# Mutating a nanobody against a hemerythrin-like protein

The nanobody in this study covered a patch of helices and adjoining loops on a hemerythrin-like domain-containing protein from Rhodocyclales. That surface mixed hydrophobic side chains with a few charged ones and stretches of exposed backbone.

Target sequence: MQWQPSYALGIDEIDQQHQKLLTHAAEIIGAIQQEQSWSDIYYLIEALRKFASFHFQFEEALMRMFGYPEHDGHARSHESFFTRLAALDRQAIHKLEINVVQMLTDWVMNHILCSDRDYGEYLKRIPGISLRTGRA

Starting nanobody: QVQLQESGGGLVQAGGSLRLSCAASGRTFSIFAMAWFRQTPGKEREFVAAILLDDGFTLYADSVKGRLTISRGNAKNTVSLQMNVLKPDDTAVYYCAAKEEGRPGLYDYWGQGTQVTVSS

This is the structural model for those sequences.
Amino acid sequence: MQWQPSYALGIDEIDQQHQKLLTHAAEIIGAIQQEQSWSDIYYLIEALRKFASFHFQFEEALMRMFGYPEHDGHARSHESFFTRLAALDRQAIHKLEINVVQMLTDWVMNHILCSDRDYGEYLKRIPGISLRTGRA
Amino acid sequence: QVQLQESGGGLVQAGGSLRLSCAASGRTFSIFAMAWFRQTPGKEREFVAAILLDDGFTLYADSVKGRLTISRGNAKNTVSLQMNVLKPDDTAVYYCAAKEEGRPGLYDYWGQGTQVTVSS
Repeated sequence: MQWQPSYALGIDEIDQQHQKLLTHAAEIIGAIQQEQSWSDIYYLIEALRKFASFHFQFEEALMRMFGYPEHDGHARSHESFFTRLAALDRQAIHKLEINVVQMLTDWVMNHILCSDRDYGEYLKRIPGISLRTGRA
Repeated sequence: QVQLQESGGGLVQAGGSLRLSCAASGRTFSIFAMAWFRQTPGKEREFVAAILLDDGFTLYADSVKGRLTISRGNAKNTVSLQMNVLKPDDTAVYYCAAKEEGRPGLYDYWGQGTQVTVSS
């Protein structure tokens, strides 16, 4: 799970945060696959939780700032992530066959590639907001 | 219903600094964000910076990141734009804008603009 240029929305601050989000998820997946200690894996999960909280607050502030129509639906998706993280426990992570790795991969990639695409396209209509794609 | 007044524009040499201010007056209780846009002749108005008035969250265009700082002013419903390390490309009319709560889309109210000219 590595960053690709095609993942970019064209808003530098968001793209940098998405790269960090992907890095956090990859570190957890790697730690599970390398059979690192529970305390190491738990520390990495808490780091992801803290960064995701910051990232979602930033996105929700942007949505308010520019009047994105689907703000409430997007905020509910962000809260769902924390509910799923809170349901993870030592036993669930210990059983790699239970798809913990798949859940993190699917959620992060869906967030970057799908859920944020719609609001990214909305923001790109604002002149000067994106420097990575041409103007529409 | 809401009027915006910019001030602080002028002529400055490249590498210099300037501070723009904007005050909102009128029925301002529903204004929750203020922003700066700029426009050069023959081009469309482009986003520069914005701030949420309730918590101070800020966003900047990539082209001005690190050189320009938007902040809330001392007076209620006032924002400023500190502009440092100015370049000739920053020459433009700078417009203040305000966003009313509950409306989708772009900013609802606009000032008359203030000219910033950066000479070599």

All structures and changes in binding came from computation, not from measurement. A script chose each round's mutations and applied them to the working design, the best nanobody so far. Residues are numbered sequentially along each chain, not by an antibody scheme.

Round 1. I51E/G105I changed Ile51 in CDR2, which grazed the target's Met65, and Gly105 in CDR3, which shared a backbone hydrogen bond with the target's Gly67. Predicted binding was reduced, and the starting design stayed. No reliable model of the complex emerged, so the new charge, the added bulk or both could have been responsible.

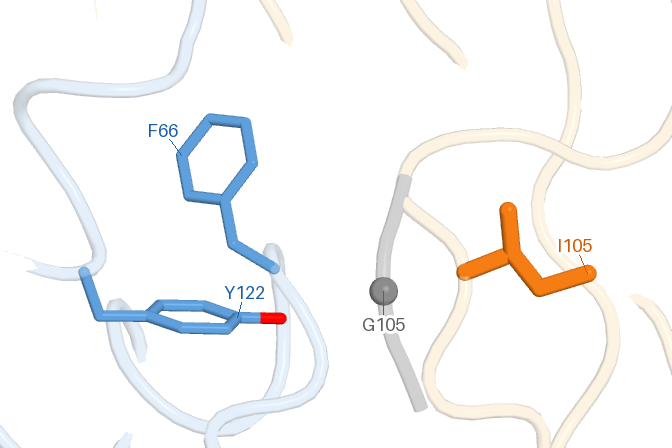
G105I is shown with the old residue in gray, the new one in orange and the target's Phe66 and Tyr122 in blue. These views use one predicted model apiece and draw its polar contacts as dashes; the text counts only contacts that most of the models share.

Round 2. F32W/L106G altered Phe32 in CDR1, which rested against the target's Arg64, and Leu106 in CDR3, which lay on the target's Ile126. The pair made a better predicted binder and became the working design. Trp32 still met Arg64, Gly106 only brushed the target's Tyr122, and the nanobody's Glu46 lost contact with the target's Pro127. These contacts did not explain the gain.

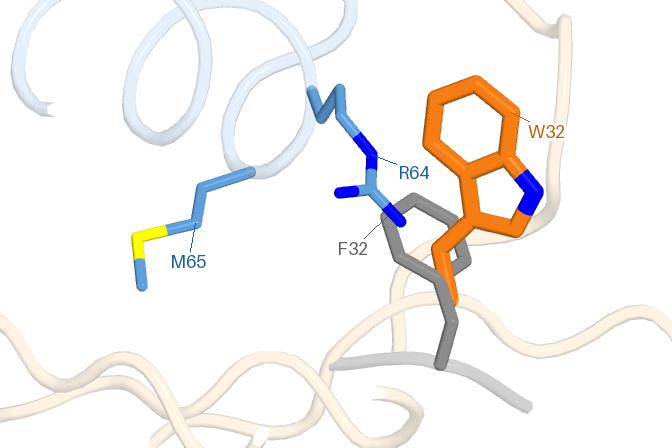
F32W is shown beside the target's Arg64 and Met65.

Round 3. L52Y/F57W enlarged two CDR2 residues. Both had touched the target's helix at Ala61 and Met65, and Phe57 had also reached its Phe58. The variant was inferior by the score and was dropped. It could not be placed on the target with confidence, so crowding by the larger rings remained only a guess.

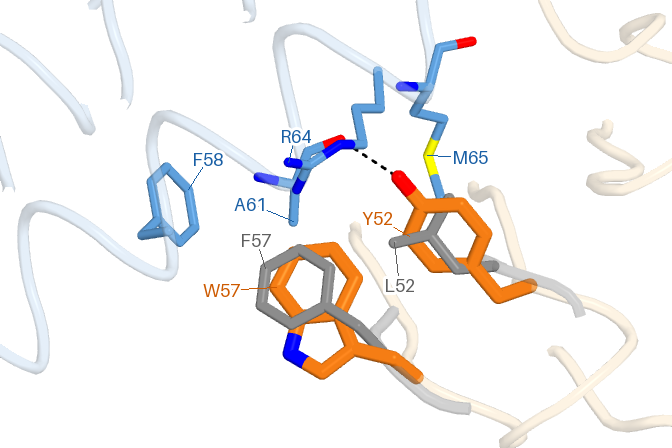
L52Y/F57W is shown with the target's Phe58, Ala61, Arg64 and Met65.

Round 4. G106I put a branched side chain where the nanobody's glycine had skimmed the target's Tyr122. Predicted binding was essentially unchanged, and glycine stayed. Ile106 leaned on the target's Ile126, while the neighboring Gly105 lost its hydrogen bond to the target's Gly67. The two effects may have canceled, or both may have been small.

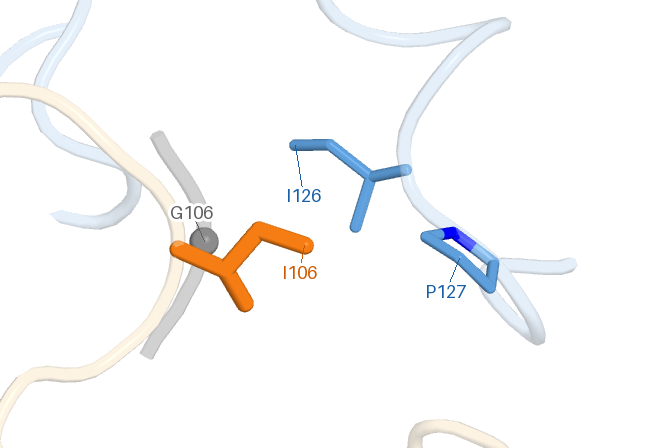
G106I is shown near the target's Ile126 and Pro127.

Round 5. K99R replaced a CDR3 lysine that had only glancing contact with the target from Arg64 to Gly67. The variant was about level by the score and was not kept. Arg99 formed a hydrogen bond to the backbone of the target's Arg64 and lay against its Met65. Elsewhere, the nanobody gained a hydrogen bond to the target's Ser130 and lost one to its Tyr122. New polar contacts may have added little because they displaced similar bonds to water.

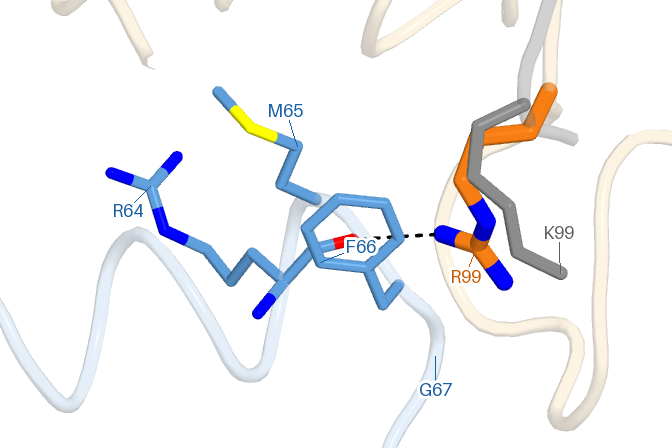
K99R is shown with the target's Arg64, Met65, Phe66 and Gly67.

Round 6. G106L restored the original leucine in place of the glycine near the target's Tyr122. It was neither a better nor a poorer predicted binder, so the working design stood. Leu106 touched the target's Tyr122 and Ile126, and its backbone formed a hydrogen bond with Tyr122. Because this variant was simply the starting design plus F32W, it suggested that tryptophan had supplied the gain in round 2.

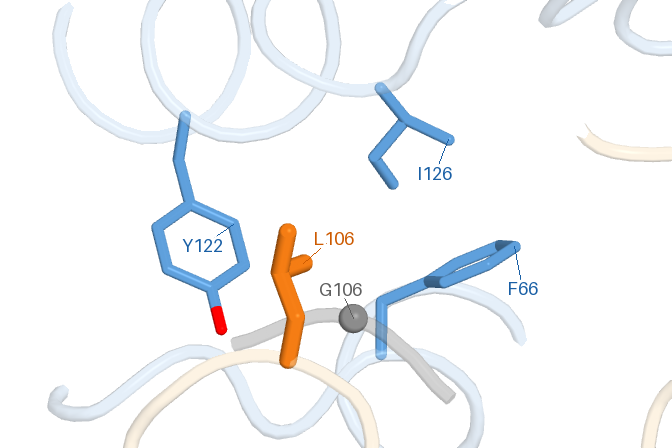
G106L is shown with the target's Phe66, Tyr122 and Ile126.

Round 7. W32N exchanged the CDR1 tryptophan lying against the target's Arg64 for a small polar residue. Predicted binding improved, and the mutation was carried forward. Asn32 hardly reached Arg64, but the nanobody's Asp55 now formed a salt bridge with it. Removing the ring may have let the arginine reach that partner, although size alone could not explain why tryptophan had apparently outdone phenylalanine.

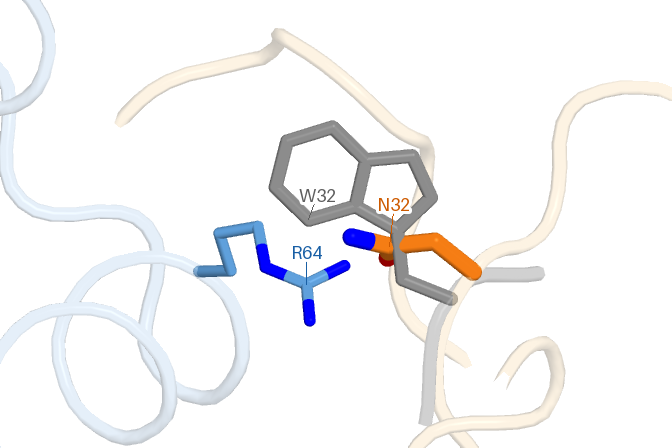
W32N is shown next to the target's Arg64.

Round 8. G106M placed a flexible hydrophobic chain where the nanobody's glycine had grazed the target's Tyr122. The result was comparable by the score and was set aside. Met106 reached the target's Ile126, as isoleucine and leucine had, which implied that this contact was worth little.

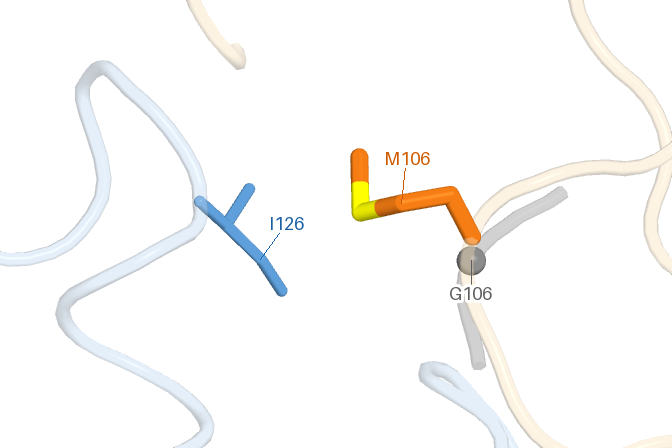
G106M is shown next to the target's Ile126.

Round 9. G105T replaced the CDR3 glycine whose backbone made hydrogen bonds to the target's Gly67 and Tyr122. This gave a poorer predicted binder, and glycine was retained. Thr105 made neither bond and only brushed the target's Phe66, Gly67 and Tyr122, although the nanobody's Pro104 picked up a backbone bond to Tyr122. A branched side chain probably kept this part of the loop from lying as close as glycine allowed.

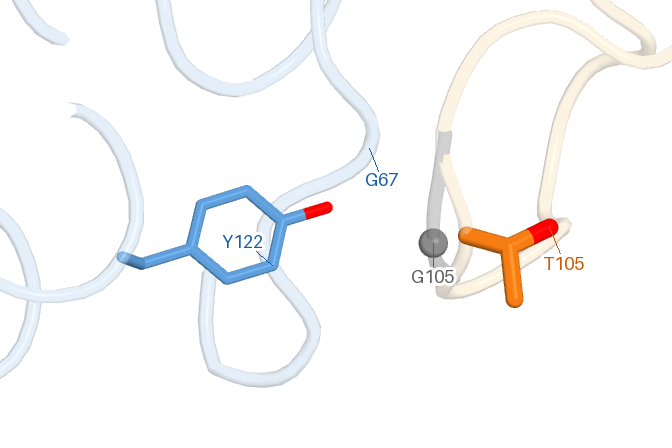
G105T is shown with the target's Gly67 and Tyr122.

Round 10. Y107F removed the hydroxyl from a CDR3 tyrosine that had a hydrogen bond to the backbone of the target's Met65 and rested on its Phe66. Predicted binding was greatly reduced, and the mutation was rejected. Phe107 kept the ring contact but could not make the bond. The nanobody's Pro104 and Gly105 also lost their hold on the target's Pro69 and Gly67, suggesting that this one hydroxyl had helped anchor the loop.

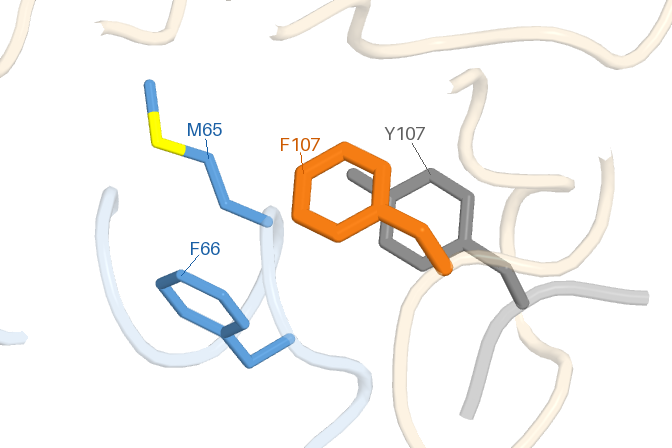
Y107F is shown with the target's Met65 and Phe66.

Round 11. L52T shortened a CDR2 leucine that touched the target's Ala61, Arg64 and Met65. Predicted binding held about steady, and leucine stayed. Thr52 still met Ala61 and Met65, while nearby packing shifted and the nanobody's Asp54 lost its salt bridge to Arg64. The position seemed to tolerate a smaller residue, and that bridge appeared dispensable.

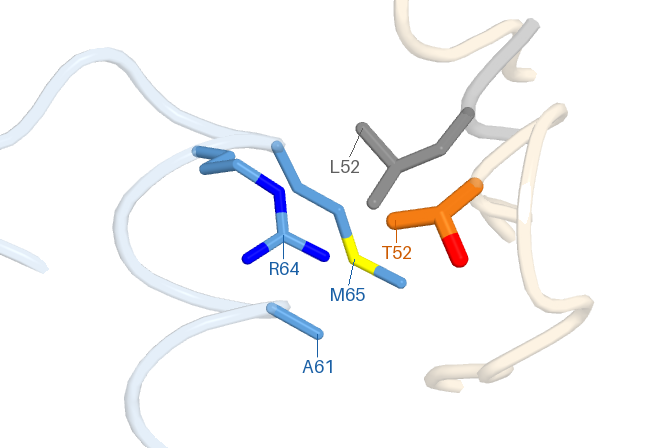
L52T is shown with the target's Ala61, Arg64 and Met65.

Round 12. P104F swapped the CDR3 proline resting on the target's Pro69 for an aromatic residue. The variant roughly tied by the score and was not adopted. Phe104 met the same proline, so the larger ring apparently found nothing extra. The bond from the nanobody's Gly105 to the target's Gly67 again vanished without a net cost, hinting that the setback in round 9 involved more than that bond.

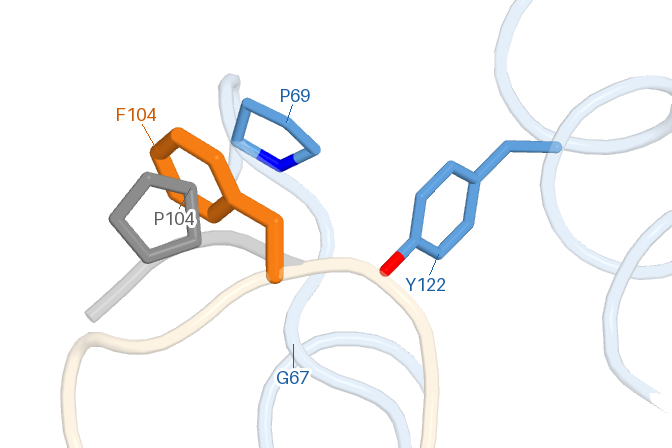
P104F is shown with the target's Gly67, Pro69 and Tyr122.

Round 13. F57H changed the CDR2 phenylalanine that covered the target's Phe58, Ala61, Leu62 and Met65. Histidine proved inferior by the score and was discarded. Of those four partners it kept only Ala61, and the nanobody's Ala50 and Pro104 also lost contacts. The smaller, more polar ring was probably a poor match for this hydrophobic face of the helix.

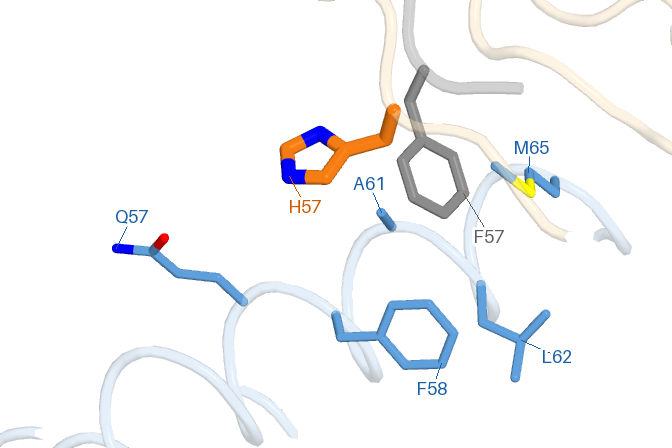
F57H is shown with the target's Gln57, Phe58, Ala61, Leu62 and Met65.

Round 14. L59F replaced a CDR2 leucine that sat against the target's Leu62, Met65 and Phe66. The variant was superior by the score and became the working design. Phe59 kept all three partners and added the target's Ile11, Glu13, Phe58 and Ile129. The broad ring likely filled a largely hydrophobic hollow that leucine had only partly occupied.

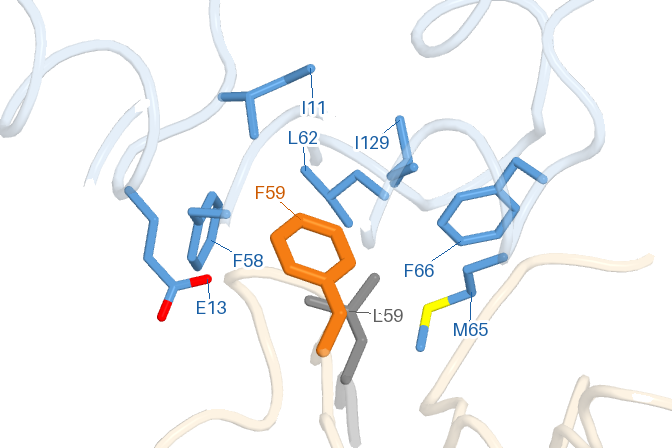
L59F is shown among the target's Ile11, Glu13, Phe58, Leu62, Met65, Phe66 and Ile129.

Round 15. S30N/G106I changed a CDR1 serine with no lasting target contact and the CDR3 glycine that skimmed the target's Tyr122. Predicted binding was about the same, and neither mutation was kept. Neither new side chain engaged the target consistently. The salt bridge from the nanobody's Asp55 to the target's Arg64 disappeared, which cast doubt on it as the whole explanation for round 7.

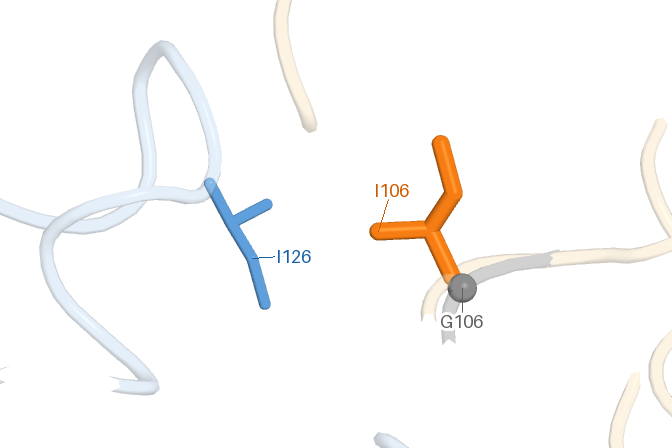
G106I is shown near the target's Ile126.

Round 16. G106I was applied alone, again replacing the glycine near the target's Tyr122. It made an equivalent predicted binder, leaving the working design as it was. Ile106 just grazed the target's Ile126, and the nanobody's Gly105 regained a hydrogen bond to Tyr122 that had been lost in round 14. Once more, the side chain at 106 seemed to matter little.

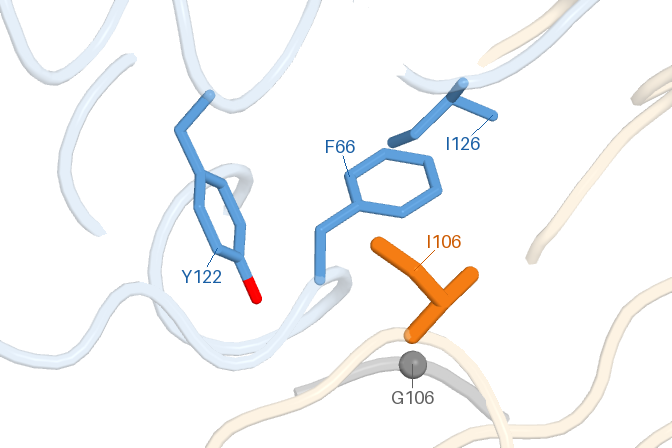
G106I is shown with the target's Phe66, Tyr122 and Ile126.

Round 17. F59L/K99R changed the nanobody's Phe59, seated in the hollow around the target's Leu62, and Lys99, which by then lay against the target's Met65 and Phe66. Predicted binding was reduced, and the pair was dropped. Leu59 reached only the target's Leu62, Met65 and Phe66, while Arg99 bonded to the backbone of its Arg64 and touched Phe66. Since K99R alone had been neutral in an earlier design, losing the ring was the likelier cause.

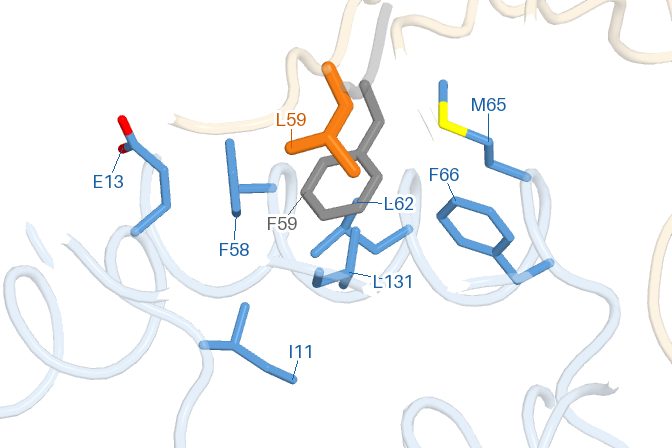
F59L is shown among the target's Ile11, Glu13, Phe58, Leu62, Met65, Phe66 and Leu131.

The best design overall came from round 14 and carried F32N/L59F/L106G. It was a far better predicted binder than the starting nanobody, although confidence in its modeled interface was only moderate.

Final nanobody: QVQLQESGGGLVQAGGSLRLSCAASGRTFSINAMAWFRQTPGKEREFVAAILLDDGFTFYADSVKGRLTISRGNAKNTVSLQMNVLKPDDTAVYYCAAKEEGRPGGYDYWGQGTQVTVSS

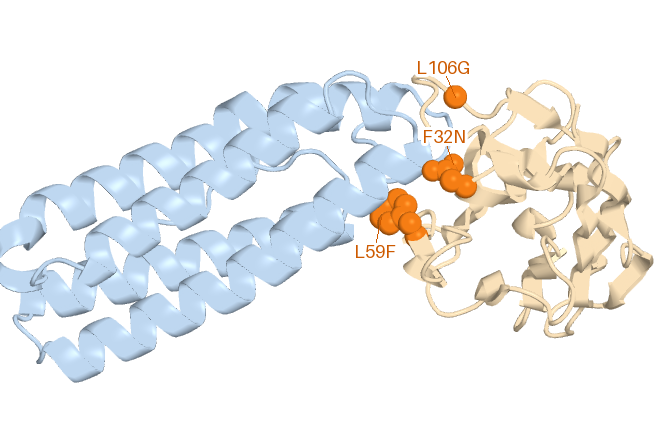
The final complex is shown with the target in pale blue, the nanobody in pale orange and the side chains that differ from the start as orange spheres.

For this target, the predictions favored hydrophobic cover over the helix running through its Phe58, Leu62, Met65 and Phe66. Phenylalanines at nanobody positions 57 and 59 did this best among the residues tried. In CDR3, they favored Tyr107, whose hydroxyl reached the target's backbone, and glycine at 105. In CDR1, a small polar asparagine at 32 was preferred to either aromatic residue beside the target's Arg64. Framework residues such as Phe47 also touched the target but were never varied.

Nanobody positions 52, 99, 104 and 106 accepted the single substitutions tried without predicted benefit, even when contacts were added. The predictions argued most strongly against removing the Tyr107 hydroxyl. They also disfavored a branched residue at 105, histidine at 57, a return to leucine at 59, and enlarging 52 and 57 together.